Biochemist: The target is an archaeal nucleotidyl transferase, the AbiEii toxin of a type IV toxin-antitoxin system: MIPQIVENKIVFNKERNALDNFVISFTEILDSLKIDYVIVSGYVAIIFGRSRATEDIDVLIEPISKEKFSKLYSTLIARNYWIINATTEKDAFEILEDKLSIRIADNKKVIPNLEVKFVKDEIDRYSLDKKIRVEIGDKTLFISPLEMQIAYKLYLSGEKDIEDAYFLFSLFKNSLNKEELKTIIKTLKVEDPAKKYLRELYGN

The starting design is an 81-residue minibinder: MIKNIPKKDLKLKDRVRLFNELFEIQRKEIKKLAKRLGIEELYAELLIEVVIEVQKKQPDKTFEEHKKDFREFLKEVEKKY

A model of the two together, with the target as the first chain:
Amino acid sequence: MIPQIVENKIVFNKERNALDNFVISFTEILDSLKIDYVIVSGYVAIIFGRSRATEDIDVLIEPISKEKFSKLYSTLIARNYWIINATTEKDAFEILEDKLSIRIADNKKVIPNLEVKFVKDEIDRYSLDKKIRVEIGDKTLFISPLEMQIAYKLYLSGEKDIEDAYFLFSLFKNSLNKEELKTIIKTLKVEDPAKKYLRELYGN
Amino acid sequence: MIKNIPKKDLKLKDRVRLFNELFEIQRKEIKKLAKRLGIEELYAELLIEVVIEVQKKQPDKTFEEHKKDFREFLKEVEKKY
């Protein structure tokens, strides 16, 4: 089944793989603690079938209090996660406060890992505020708007980023908000790569 | 120089930055070695896990010492293949 964007959500049939389950297990913890989040970057393409691996899943969360982080940290430890790049709860929270990422994985694993940071700039805020609900069977995830992901991947301009942008555009071209996509493309100043790689957006 | 400071004595921002740089280098190098030598993906993942776990237990080492240890580790892996 080809995924479609309908009323700010995406519903599609996908047999969940181990990576999907790893992500969902973590986001269910965030949901249980009422921590607002959005998934961005590489996993957004992979969840919809982009044929490439990723070892990191990028997650933006709303800034939370030290008390709420302590609950998150305790839950992670109880559920047998670890924070790869921090030794103590205090260090982990300071990393987040400094607008840096903590890396969370199943205990003693390093791949895959969730690269988690606080929202820090206008792009992050847009993604969190305008996040899209993705329903995969009986589970739900929140991802950045595809228009933002497509434009931002052109901005990053790596070979894999451009392939992801083309993939997402091609897959969703009949349900994307093309006016919003063009607006974001202008804002990020990526019109030239957009005209080169997303030719159909401009009538070519 | 910041490279010669034990990890435990680094400012948090520098420790995180250097960790991320080393983490990416080590991951990429092990994946390249595994592909070149025909090492199974699961075993390559275990090698990465062992390297990171050992390094995390060595807070008195510098990141330069970790780089040196990692290069020796790669040589030992190559000798077996």

What is the site like?

Structural biologist: The target offers hydrophobic W82, I84, I95, L100, V110 and I111, alongside acidic residues such as E55, D56 and D91 and basic R103, K108 and K109. The starting binder has no reliable placement on it. Every structure and binding outcome here is computed, not measured.

Biochemist: Round 1 changes binder F to M at position 19 and N to Q at position 20 in helix 1, and K to V at position 56 in helix 2. What would you expect for binding?

Structural biologist: It is predicted to weaken. Neither design docks convincingly, so contacts cannot explain why. The starting design stays.

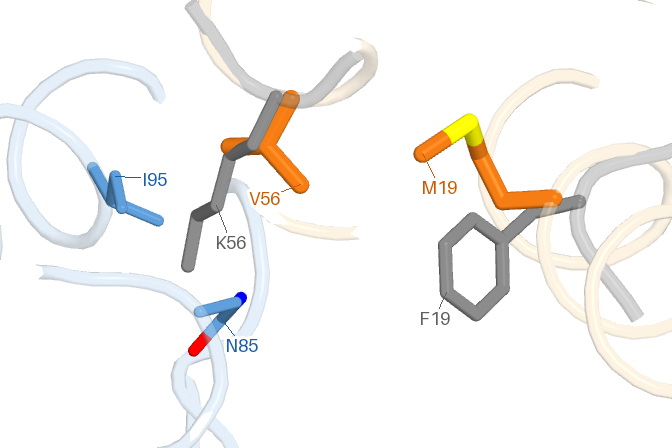
Substitutions at binder positions 19 and 56 near target N85 and I95, with the old binder overlaid on the new pose, old side chains gray, new ones orange and target residues blue. The close-ups each come from a single predicted structure, whose polar contacts are dashed; the text counts only contacts that most of the models share.

Biochemist: What does E to K at position 45, in helix 2, do to the interaction?

Structural biologist: It greatly tightens the predicted interaction and is kept. The binder now adopts a definite pose, although its K45 only grazes target I111, too little to explain the gain. Replacing a negative charge with a positive one may suit the site's acidic residues.

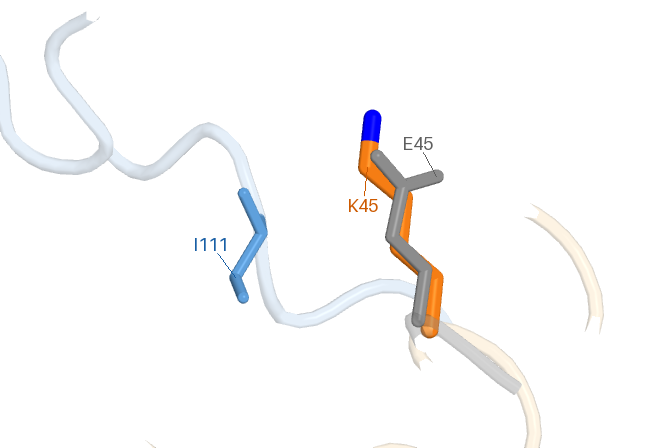
E to K at binder position 45, with target I111.

Biochemist: Is binding lost with F to I at position 19, N to W at 20, K to N at 31 and I to M at 48?

Structural biologist: Yes, predicted binding declines sharply, leaving no reliable pose. Previously, binder F19 rests against target I84 and N85, N20 hydrogen-bonds to target R103, K31 pairs with target E55, and I48 meets target V110. Any of these losses could matter.

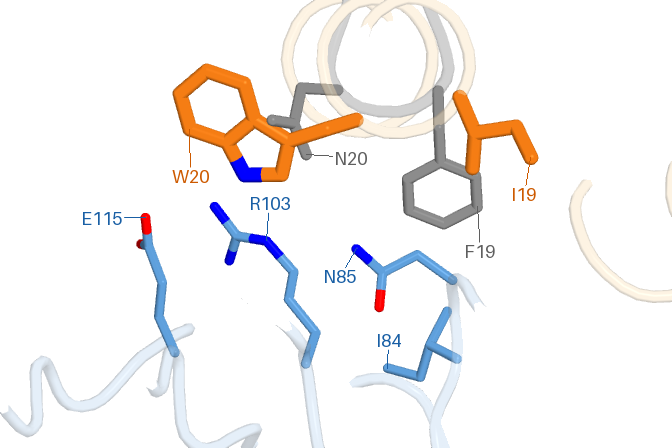
Substitutions at binder positions 19 and 20, with target I84, N85, R103 and E115.

Biochemist: Round 4 makes F to W at position 19, E to Y at 49 and E to Q at 53. Does it gain or lose affinity against the best design so far?

Structural biologist: It loses predicted affinity. Binder W19 additionally reaches target R103, and Y49 and Q53 meet target W82. However, neutral replacements cannot keep the salt bridges from binder E49 and E53 to target K109 and K108, which may outweigh the extra packing.

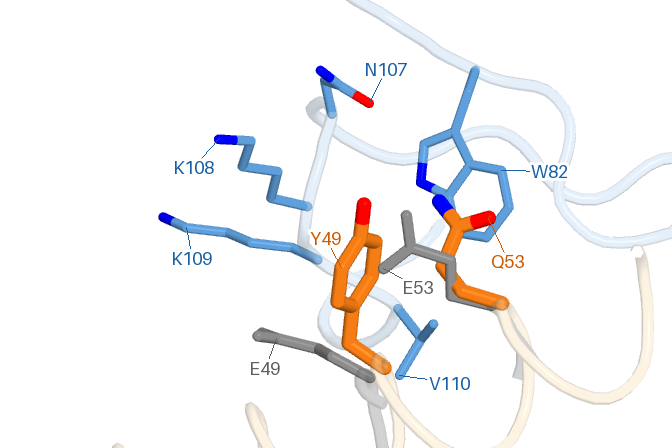
Substitutions at binder positions 49 and 53, with target W82, K108, K109 and V110.

Biochemist: Do R to E at position 27, E to D at 49 and E to I at 53 leave affinity intact?

Structural biologist: No, predicted affinity drops steeply, and docking becomes uncertain. Binder R27 in helix 1 pairs with target E55 and D56, which would probably repel a glutamate. The other substitutions shorten or remove the acids facing target K109 and K108.

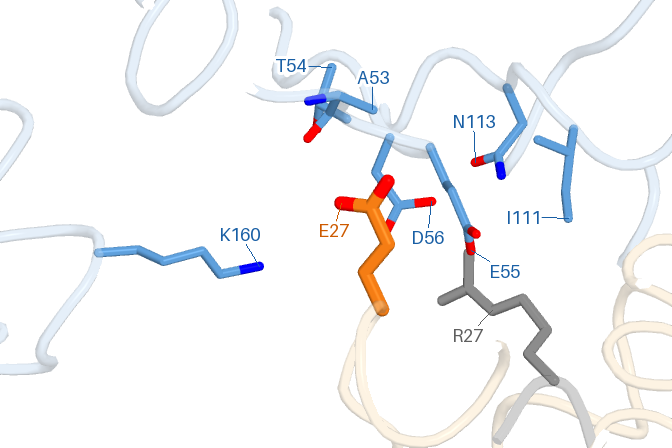
R to E at binder position 27, overlaid on the earlier pose, with target E55, D56 and I111.

Biochemist: What would you expect from F to L at position 23 and E to D at 49?

Structural biologist: Much weaker predicted binding, with no dependable pose. Binder F23 in helix 1 lies against target R103 and V110, while E49 bridges to target K109. The smaller replacements may fall short of those partners.

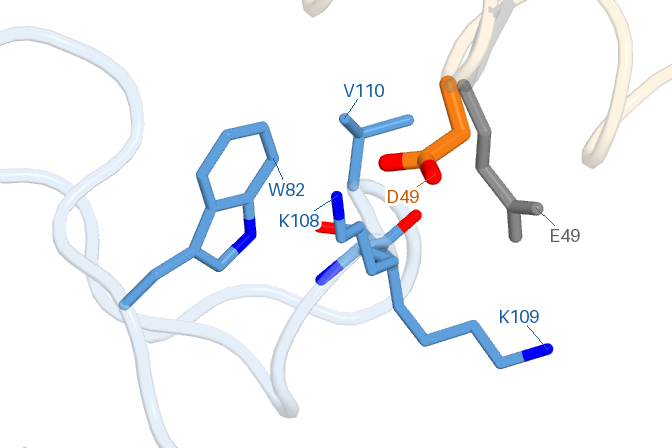
E to D at binder position 49, overlaid on the earlier pose, with target K108, K109 and V110.

Biochemist: Say what round 7 does, with L to I at position 12 and R to K at 27, both in helix 1.

Structural biologist: It tightens the modelled interaction greatly, and both carry forward. Binder I12 keeps leucine's contacts with target E94 and I95 and adds D91. Binder K27 retains only the bridge to target E55, but avoids arginine's closeness to positive target R103. Better packing, less repulsion or both could be responsible.

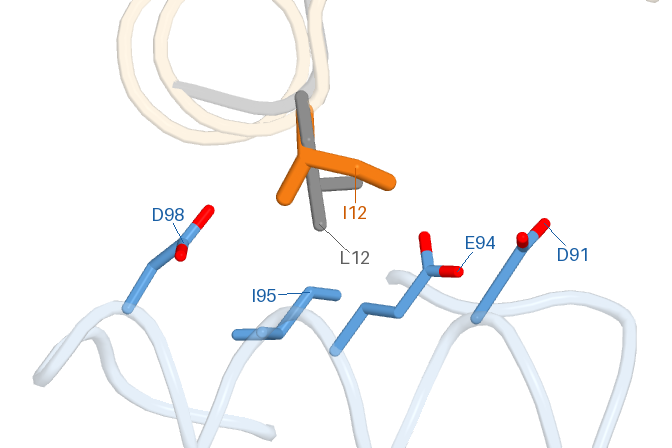
L to I at binder position 12, with target D91, E94, I95 and D98.

Biochemist: Is binding lost with K to D at position 13, K to E at 45, I to M at 52 and K to E at 56?

Structural biologist: Yes, predicted binding falls heavily. The original residues touch target L100, I111, V110 and W82, respectively. The binder now sits differently, with its D13 against target Y166, M52 against target R52 and A53, and E56 paired with target K160. Three charge reversals plausibly disfavor the earlier pose.

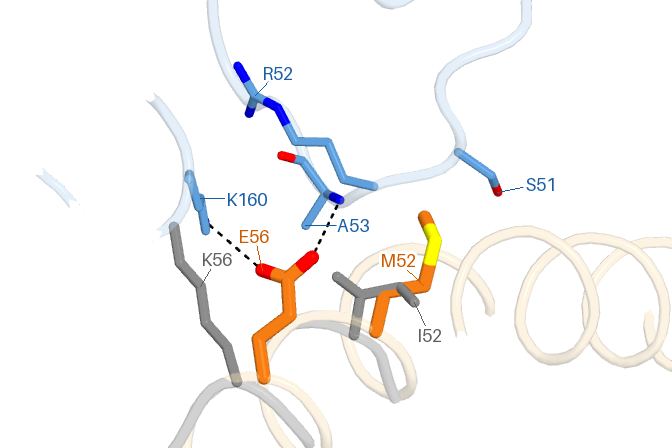
Substitutions at binder positions 52 and 56, with the old binder overlaid on the new pose near target R52, A53 and K160.

Biochemist: Does affinity rise or fall with V to A at position 16 and K to F at 27?

Structural biologist: Predicted affinity falls a long way. In helix 1, binder A16 keeps target I95 but loses L100. Binder F27 lies against target E55 and I111 but cannot form lysine's salt bridge. Both losses may contribute.

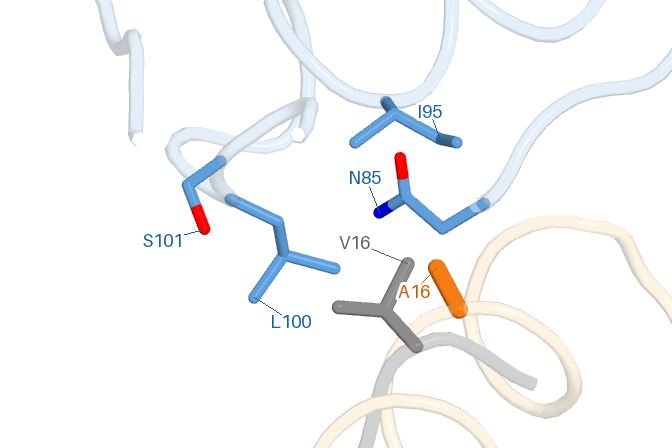
V to A at binder position 16, with target I95 and L100.

Biochemist: Round 10 has K to A at position 27, K to E at 45 and I to L at 48. Is affinity intact?

Structural biologist: No, computed affinity drops sharply. Binder L48 sits more closely against target V110 and I111, but A27 gives up the bridge to target E55, and E45 leaves target I111. The added packing apparently cannot offset losing two positive charges and adding an acid.

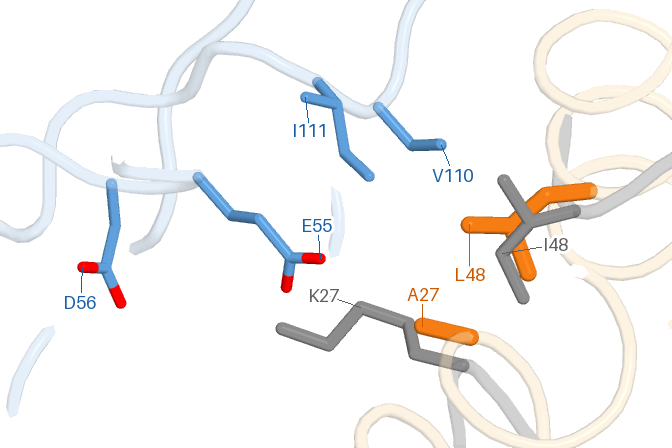
Substitutions at binder positions 27 and 48, with target E55, D56, V110 and I111.

Biochemist: What should F to Y at position 23 and K to F at 45 do to binding?

Structural biologist: They are expected to weaken it. Binder Y23 gains hydrogen bonds to target D56 and N113 but loses V110, while binder F45 meets target E55 as well as I111. Burying polar groups may cost more than the new bonds repay.

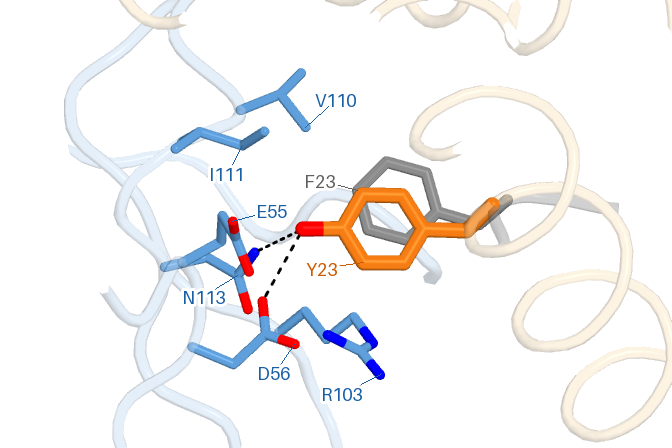
F to Y at binder position 23, with target D56, R103, V110 and N113.

Biochemist: And what does F to T at position 23 do alongside K to F at 45?

Structural biologist: The pair loosens the predicted interaction severely, and no trustworthy pose remains. Threonine is probably too small to span target R103 and V110, though its effect is not isolated.

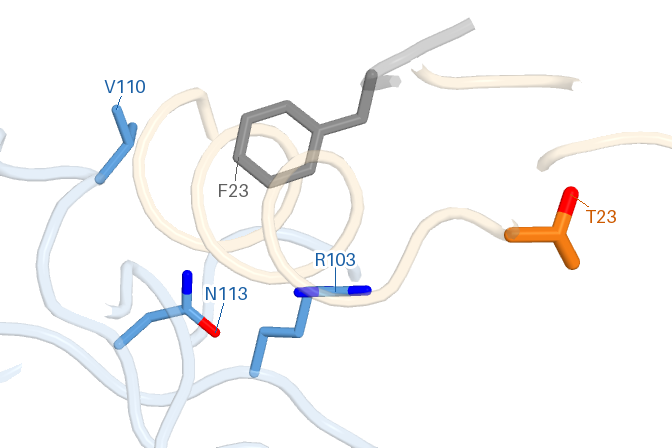
F to T at binder position 23, overlaid on the earlier pose, with target R103, V110 and N113.

Biochemist: Is binding lost with F to M at position 23 alone?

Structural biologist: Yes, predicted binding declines. Binder M23 keeps target R103 but, like tyrosine, loses V110. This single substitution suggests that phenylalanine's flat, nonpolar ring fits between the two better than a flexible chain.

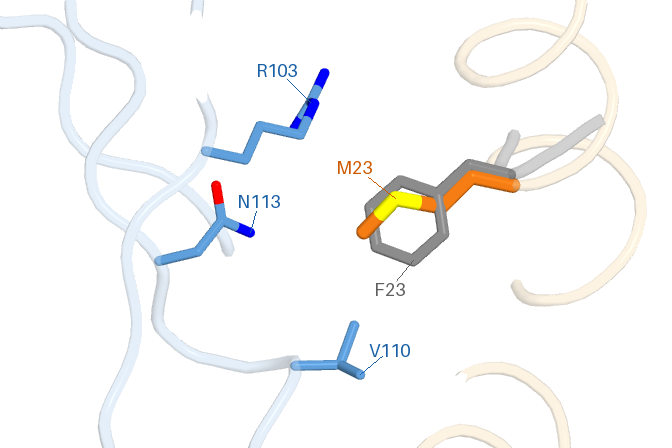
F to M at binder position 23, with target R103, V110 and N113.

Biochemist: Round 14 brings N to D at position 20, L to E at 46, I to V at 52 and E to H at 53. Does it gain or lose affinity?

Structural biologist: It gains predicted affinity and becomes the best design so far. Binder D20 turns a hydrogen bond with target R103 into a salt bridge, which may help despite nearby target E115. Binder V52 still meets target V110, and H53 touches target W82 and K108 without the former salt bridge. Binder E46, like the leucine, makes no lasting contact. No substitution can take sole credit.

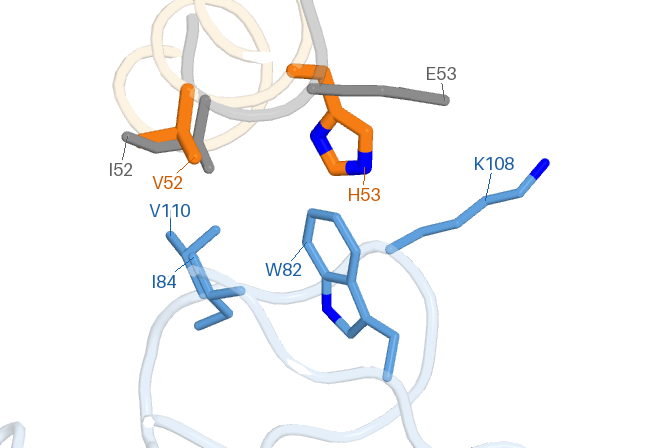
Substitutions at binder positions 52 and 53, with target W82, I84, K108 and V110.

Biochemist: Is affinity intact after D to K at position 20, K to Y at 31, E to I at 49 and K to E at 56?

Structural biologist: No, predicted affinity plunges, and the placement becomes unreliable. Binder K20 would face positive target R103, and Y31 cannot form a salt bridge with target E55. Also at risk are binder E49's packing against target K109 and V110, and K56's hydrogen bonds to the target backbone.

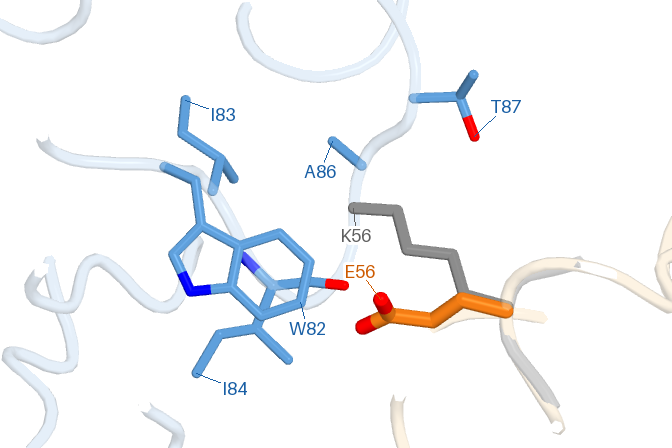
K to E at binder position 56, overlaid on the earlier pose, with target W82, I83, I84 and A86.

Biochemist: Say what I to M at position 48, H to N at 53 and K to V at 56 do, all in helix 2.

Structural biologist: They tighten the predicted interaction and are kept. Binder residue 48 shifts from target V110 to I111, N53 adds a hydrogen bond to the backbone of target K108, and E49 regains its bridge to target K109. Binder V56 stays against target W82 but loses lysine's backbone bonds, a cost the gains seem to cover.

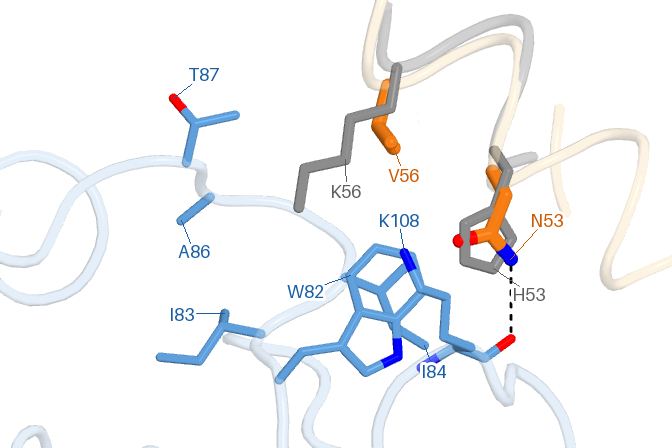
Substitutions at binder positions 53 and 56, with target W82, I83, I84, A86 and K108.

Biochemist: Is binding lost with F to I at position 23, K to N at 31 and N to L at 53?

Structural biologist: Yes, modelled binding declines greatly. Binder I23 loses target V110, and N31 only brushes target E55, without a salt bridge. Binder L53 reaches target V110, but its side chain cannot hydrogen-bond to the target backbone. The individual costs cannot be separated.

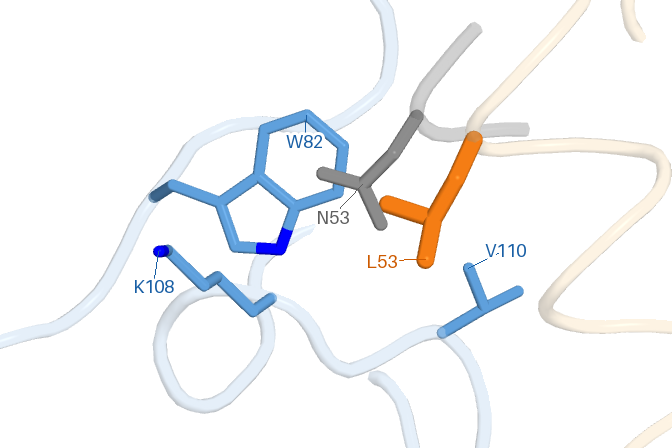
N to L at binder position 53, with target W82, K108 and V110.

Biochemist: Is any binding lost with I to L at position 39?

Structural biologist: No, predicted binding is about the same. Neither side chain in this binder loop steadily touches the target, which probably explains it. Binder I39 stays.

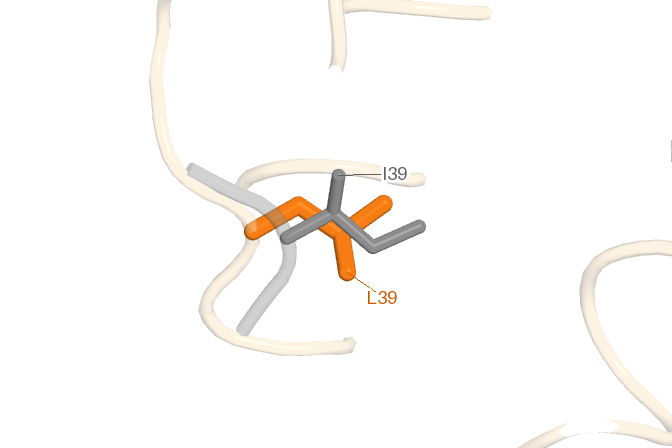
I to L at binder position 39, with no target residue near enough to draw.

Biochemist: Which design is best overall?

Structural biologist: The one from round 16, predicted to bind far better than the start, with a confidently modelled interface. Its new residues are I12, D20, K27, K45, E46, M48, V52, N53 and V56: MIKNIPKKDLKIKDRVRLFDELFEIQKKEIKKLAKRLGIEELYAKELMEVVVNVQVKQPDKTFEEHKKDFREFLKEVEKKY

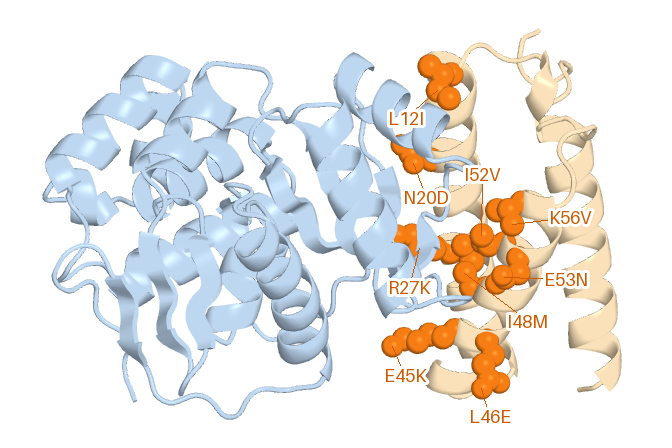
The final complex, with the target pale blue, the binder pale orange and side chains differing from the start as orange spheres.

Biochemist: What does this target want from a binder?

Structural biologist: On helix 1, the predictions favor hydrophobic I12 and V16 against target I95, F19 against target I84, and especially F23 across target R103 and V110. Complementary charges surround them: binder R15 for target D91, D20 for target R103, and K27 and K31 for the acidic patch around target E55.

On helix 2, they favor lysine at 45, an acidic E49 for target K109, and polar N53 for the backbone of target K108. Nonpolar M48, V52 and V56 cover target I111, V110 and W82, respectively.

They disfavor acids at binder positions 27 and 45, replacing F23, and trading the salt bridges to target E55 for packing. Positions 23 and 45 give the clearest evidence, since the other interface preferences rest on combined substitutions or modelled contacts alone.